The target is the protein ApaG from Portibacter, or possibly one domain of it.

Target sequence: MSRFLIPDIVVKPKARYEQMHSFPHLSKFVHSYHIKIENQSEMVVQLISRHWFIVNGFGEVREVEGVGVIGKQPVIGPGEFYEYDSWSPINTEIGKMYGSFTMLNVGENQIFEVEVPEFKLNADHIAN

Starting sequence of the 63-residue minibinder: PPRLHLTEAEKERLMREALEEAERETGDRKEAVAFVFQAAMILSELLGGEDEETIDKLLDFFT

Structure prediction before any mutation:
Amino acid sequence: MSRFLIPDIVVKPKARYEQMHSFPHLSKFVHSYHIKIENQSEMVVQLISRHWFIVNGFGEVREVEGVGVIGKQPVIGPGEFYEYDSWSPINTEIGKMYGSFTMLNVGENQIFEVEVPEFKLNADHIAN
Amino acid sequence: PPRLHLTEAEKERLMREALEEAERETGDRKEAVAFVFQAAMILSELLGGEDEETIDKLLDFFT
């Protein structure tokens, strides 16, 4: 039974443009994003690493790959979740981000990957 | 000013240590993350050149 099942993990990203931390005249458009990782399985999982693809308005892709998320490799129990906030600077007003987490099914000692759905990194315009 | 030559491991350690210190000062991890990230952004702009590029790669810790 379990050898045919990948733990059901749902990732919910939500981004916001950070006007107060951006420098548009220097082509620095900063976003924060909130990630919620829901373990909807009956298994214990651990986040091991992240792999991001960040696409700017010119179609240029920057890859970021690293251990954990903001220095953490959380263990997420069955029916539990983990949330964190992170930051991404891009050099255009329009962009997007997508990627994956590498995770461990702790009880089965099995590595698996979880997709993070694509989300936009679009600067907001200020109404005057 | 000297050039910054940091390995990926050194970059991660530097950012982790800065974050831990900021967390001790603020008592709030989200605030600490925002503070260290913003400080690195400002430093990147002030340094310029090869040092700016190195500091921009340090920002990957927060992405």

The site spans target strands carrying V30, R50, W52, I54, V64, W87 and P89, and loops carrying H21, F23, K28 and I70. The binder meets it mainly through helix 2, helix 3 and its C-terminus. All structures and outcomes are computed, so every statement about binding is a prediction drawn from a modelled interface. Each variant is built on and compared with the baseline, the best design up to that point.

## Variant 1: T63I

The binder's C-terminal T63 lies against target V64 and S88 and hydrogen-bonds to R50 and the W87 backbone. With T63I, the modelled interface improves, and the substitution is carried forward. Isoleucine gives up the W87 bond but reaches target W52, I54 and P89, a nonpolar patch that probably suits it better than threonine.

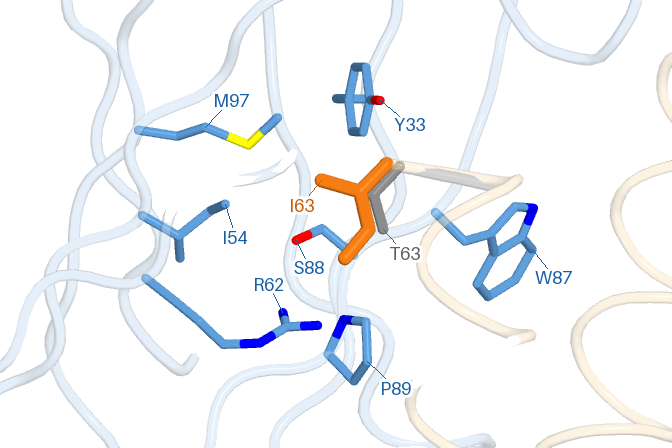
T63I, with the old side chain gray, the new one orange and target residues, including I54, W87 and P89, blue. These views use one predicted model apiece and draw its polar contacts as dashes; the discussion ignores those that don't recur across predictions.

## Variant 2: R16H, L59W, F61Y

Binder R16 touches target G71, L59 grazes P89, and F61 rests on I70 and G71. Substituting all three makes the design far less likely to bind, by the model. No reliable bound arrangement emerges, and the responsible substitution cannot be identified.

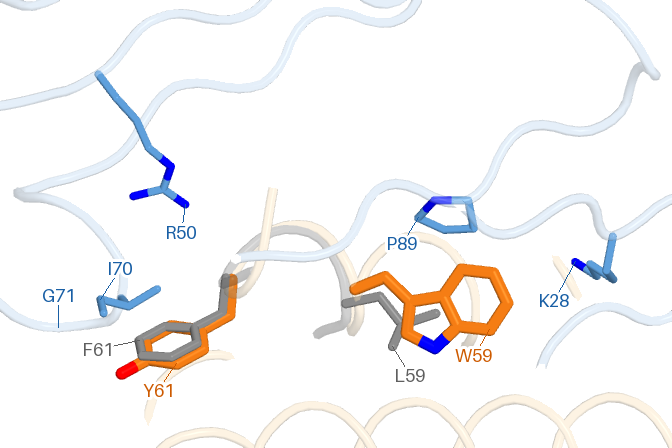
F61Y and L59W with target K28, R50, I70, G71 and P89.

## Variant 3: L19E, R29M, D56E

Binder L19 contacts target I70, R29 hydrogen-bonds to the I70 backbone beside K72, and D56 brushes K28 and R62. Together, the substitutions are predicted to diminish binding sharply, leaving the binder's placement uncertain. A new charge beside I70 or loss of the arginine's bond could contribute, but neither is isolated.

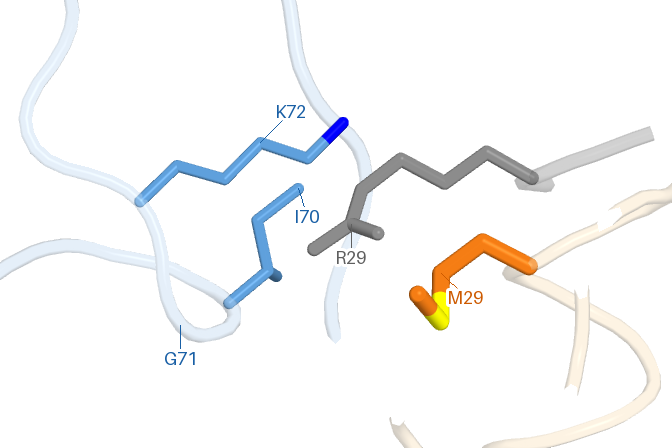
R29M with target I70, G71 and K72.

## Variant 4: R16W

R16, in binder helix 1, lies against target G71. The modelled interface deteriorates with tryptophan here. The ring still touches only G71, and small contact gains elsewhere leave the decline unexplained.

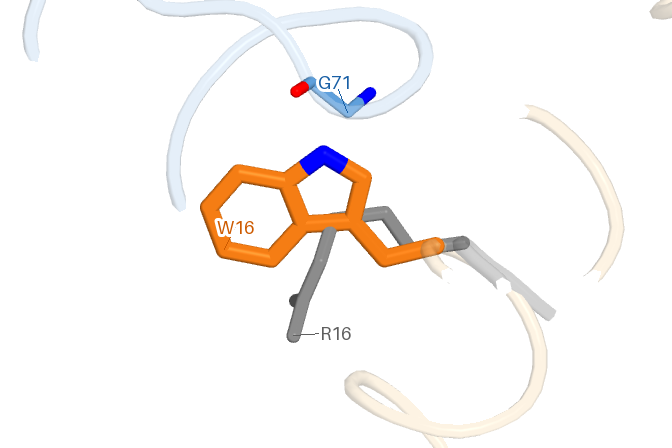
R16W beside target G71.

## Variant 5: E45D

E45, in binder helix 2, leans on target F23 and L26. Shortening it to aspartate leaves predicted binding about the same, and the baseline stays. D45 exchanges those contacts for a salt bridge with target K28, apparently an even trade.

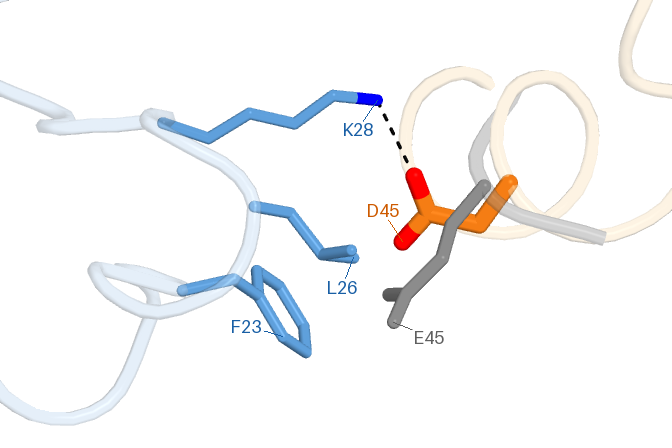
E45D with target F23, L26 and K28.

## Variant 6: P2I, E45I, I63T

Binder P2 has no lasting target contact, E45 meets F23 and L26, and I63 covers the patch around W52 and I54. The modelled interface is essentially unchanged, and nothing is kept. I2 stays clear of the target, I45 adds contact with K28, and T63 loses I54 and P89. Since threonine was the poorer residue at 63, another substitution may be compensating.

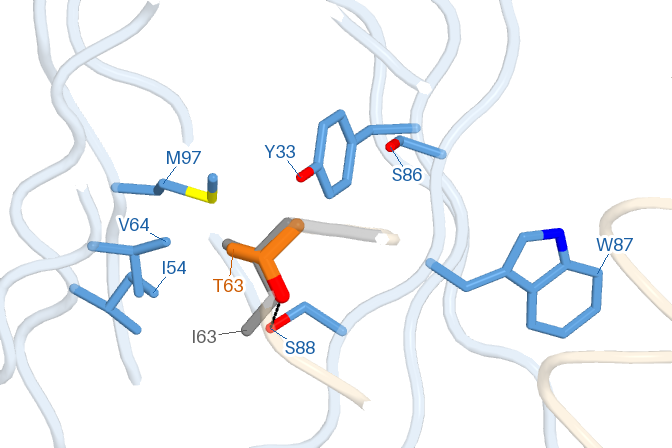
I63T with target residues including I54, V64, W87 and S88.

## Variant 7: F61L

F61, in binder helix 3, rests on target I70 and G71 while its backbone bonds to R50. The leucine variant is less likely to bind, by the model. It keeps the backbone bond but loses both side-chain contacts, suggesting that the ring's reach matters.

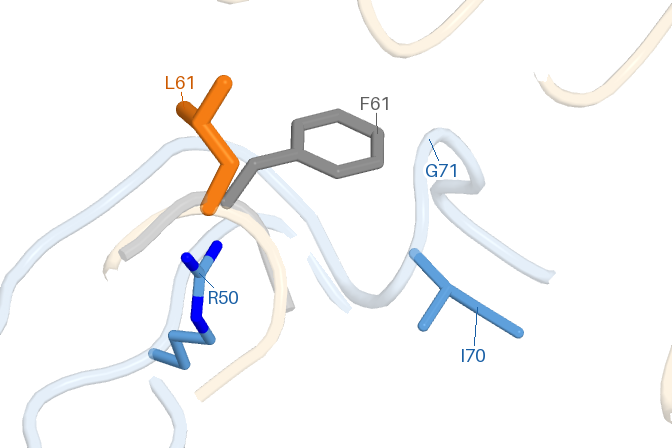
F61L with target R50, I70 and G71.

## Variant 8: L19F

L19, in binder helix 1, touches target I70. Enlarging it to phenylalanine makes the modelled interface deteriorate markedly. F19 still meets I70, but binder F62 loses its backbone bond to target Y33. The ring may disturb how the helices sit together, although the contacts explain little of so large a drop.

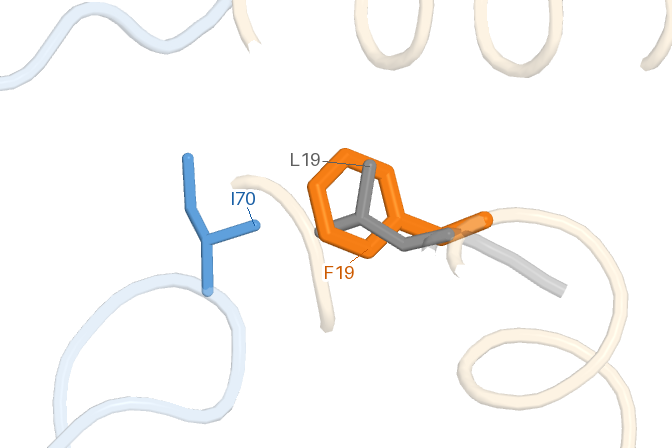
L19F beside target I70.

## Variant 9: F37N

From binder helix 2, F37 spans target V30, W87 and P89. F37N is predicted to diminish binding greatly. Asparagine retains only W87, and binder M41 slips off target K28 and P89. A small polar amide is probably a poor cover for this hydrophobic surface.

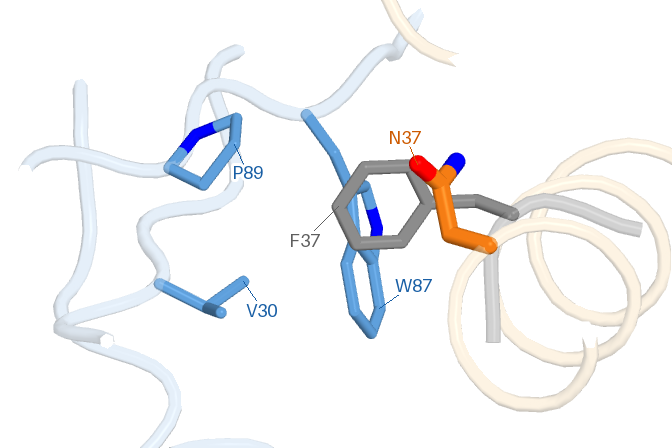
F37N with target V30, W87 and P89.

## Variant 10: A34R, F37L, F62Y

Binder A34 touches target W87, F37 covers V30, W87 and P89, and the F62 backbone bonds to Y33 and S86. This combination is much less likely to bind, by the model. R34 adds target H21, but L37 loses V30 and P89, and Y62 loses Y33. The losses at 37 echo F37N, though blame cannot be assigned to one substitution.

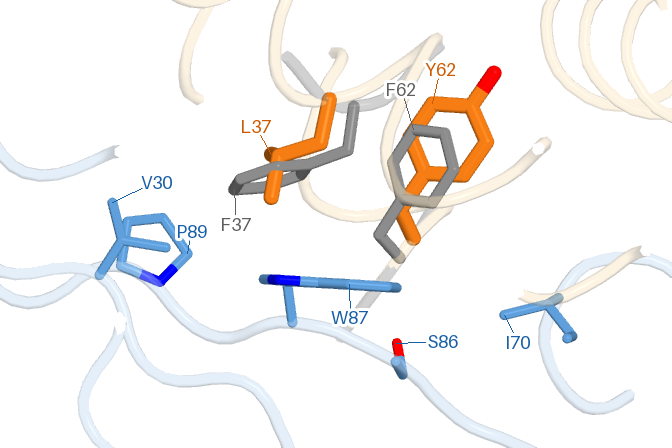
F62Y and F37L with target V30, I70, S86, W87 and P89.

## Variant 11: L19F, D56L, I63V

Binder L19 meets target I70, D56 skims K28 and R62, and I63 sits among W52, I54, V64, S88 and P89. The modelled interface deteriorates, though less than with L19F alone. F19 keeps I70, L56 grazes P89, and the shorter V63 loses I54, S88 and P89. The earlier result makes L19F a likely contributor.

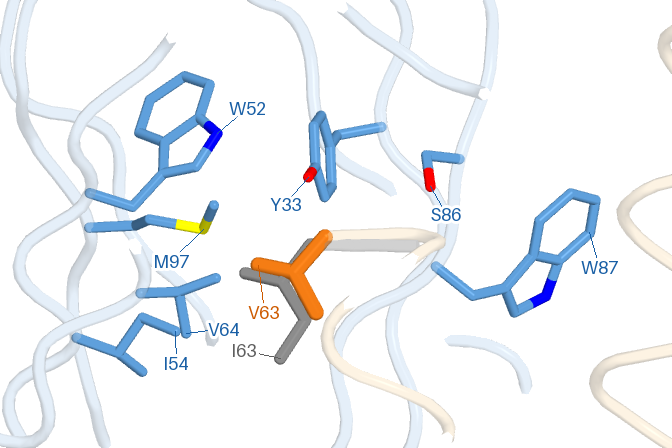
I63V with target residues including W52, I54, V64 and M97.

## Variant 12: E12K

E12, in binder helix 1, makes only glancing contact with target V67. Reversing its charge with lysine is predicted to diminish binding. K12 has no persistent target partner, so direct contacts say little about the cause.

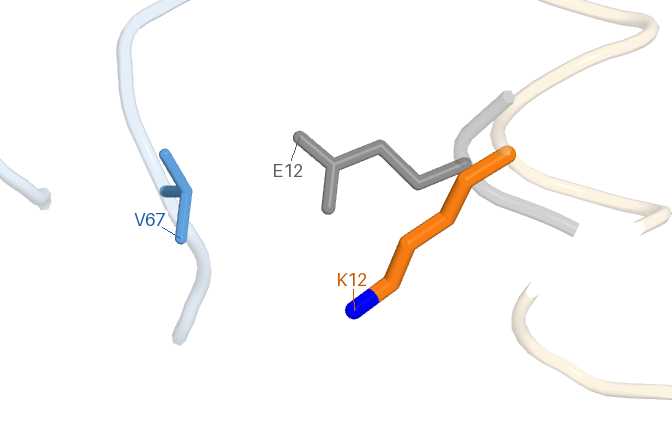
E12K near target V67.

## Variant 13: E12R

Arginine now replaces the same glutamate at the edge of target V67. The design is again less likely to bind, by the model, even though R12 settles against V67. Both results suggest that positive charge is unwelcome here, perhaps because the site is already basic or the glutamate stabilizes the binder.

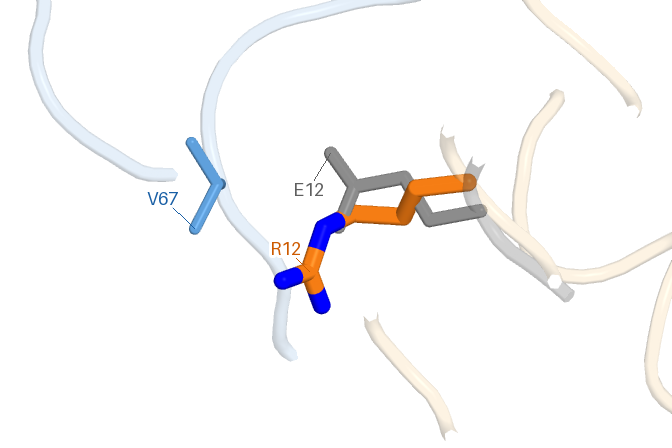
E12R near target V67.

## Variant 14: A34R

A34, in binder helix 2, faces target W87. A34R has no appreciable effect on predicted binding and is not kept. Arginine holds the same contact and gains none, so the position seems to have room for a long side chain without rewarding it.

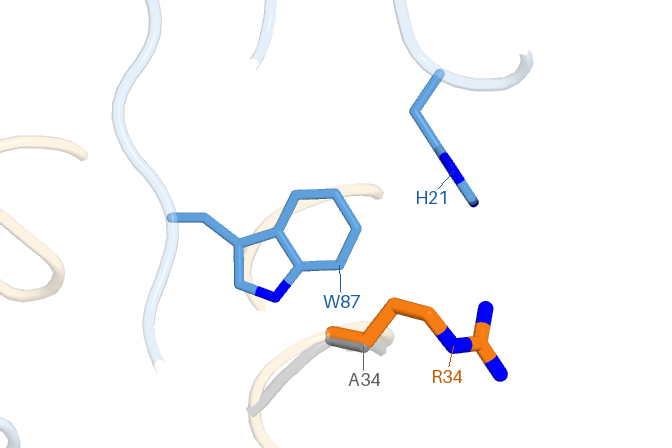
A34R with target H21 and W87.

## Variant 15: R16G

R16G removes the binder side chain that touches target G71. The modelled interface holds level, and the baseline is retained. Glycine makes no sustained target contact, implying that the G71 contact is dispensable and that tryptophan's cost came from its own bulk or shape.

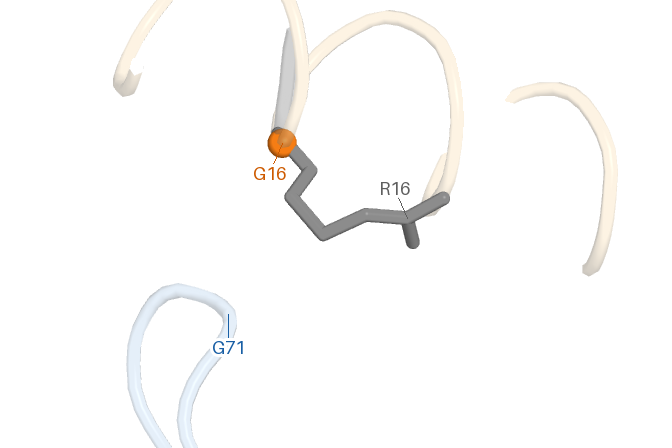
R16G near target G71.

## Variant 16: E45I

Binder E45, which lies along target F23 and L26, becomes isoleucine, this time alone. The substitution is predicted to boost binding and joins the baseline. I45 keeps both contacts and adds target K28. A nonpolar side chain plausibly suits these residues and the lysine's hydrocarbon stem, and this gain may have offset I63T in variant 6.

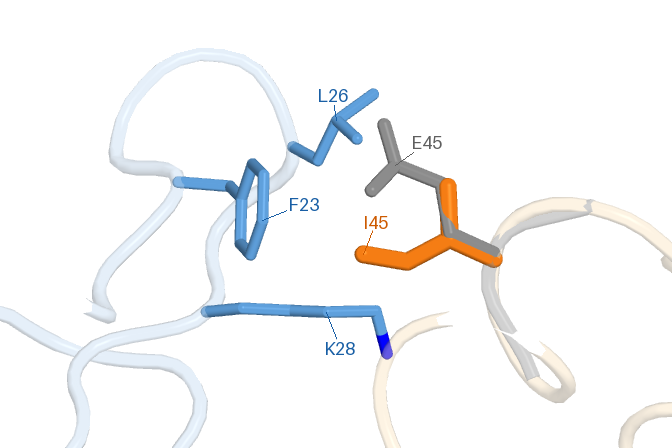
E45I with target F23, L26 and K28.

## Variant 17: Q38T, M41F, I42R

In binder helix 2, Q38 hydrogen-bonds to target H21, M41 contacts F23, K28 and P89, and I42 has no regular partner. The modelled interface improves, and all three substitutions are carried forward. T38 lies against H21 and W87, F41 meets F23, K28 and V30, and R42 takes over hydrogen bonding to H21, while I45 loses L26. Broader nonpolar cover with the polar link preserved may explain the gain, but individual contributions are unresolved.

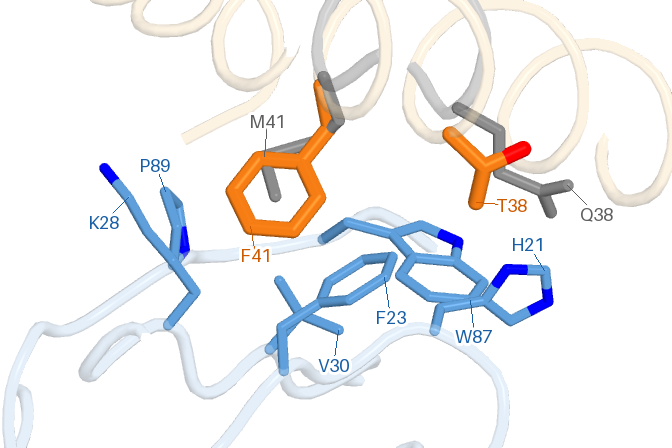
M41F and Q38T with target H21, F23, K28, V30, W87 and P89.

## Variant 18: A34R

Binder A34 still touches target W87, now one turn from T38. With arginine, the design is about as likely to bind as the baseline, by the model, and alanine stays. R34 again contacts only W87, while binder V33 loses target S86, so the added length appears to offer nothing.

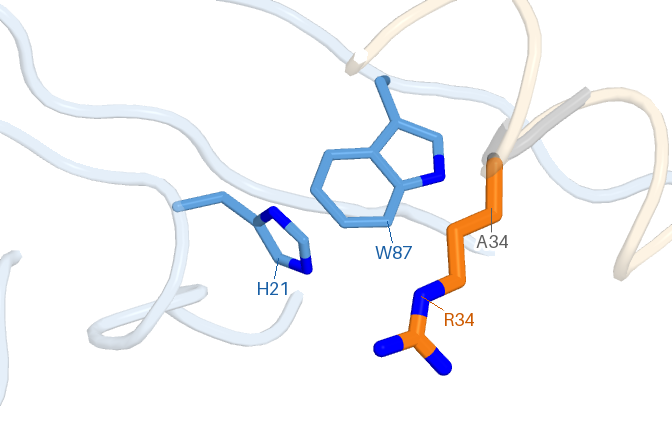
A34R with target H21 and W87.

## Final design

The best design is variant 17, which carries Q38T, M41F, I42R, E45I and T63I. Its interface is modelled with confidence, and it is predicted to bind far better than the starting design.

Final sequence: PPRLHLTEAEKERLMREALEEAERETGDRKEAVAFVFTAAFRLSILLGGEDEETIDKLLDFFI

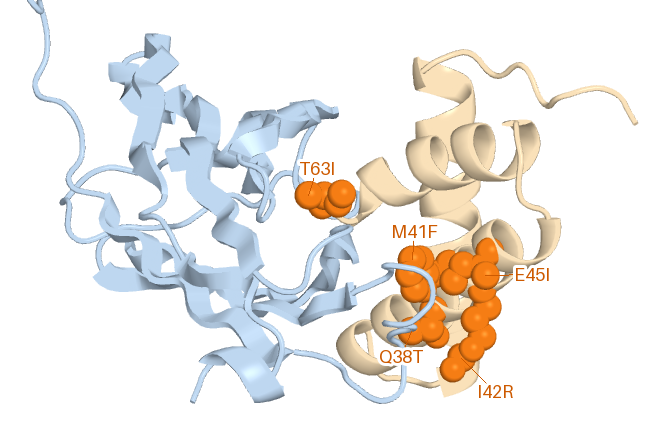
The final complex, with the target pale blue, the binder pale orange and side chains that differ from the start as orange spheres.

The predictions favor well-fitted hydrophobic side chains at the main contacts. Binder position 37 does best with phenylalanine over target V30, W87 and P89, as does 61 against I70 and G71. Isoleucine is favored at 63, by target W52 and I54, and at 45, by F23 and K28. Binder T38, F41 and R42 are supported as a group around target H21, F23 and V30.

Polar links accompany this core, though their separate value is untested: the backbone of binder residues 60–63 bonds to target R50, Y33 and S86, binder R29 to the I70 backbone, and binder D60 and E52 pair with target R62 and K28, respectively. In the binder, position 34 tolerates arginine and 16 tolerates glycine. The predictions argue against smaller side chains at 37 and 61, phenylalanine at 19, tryptophan at 16 and positive charge at 12.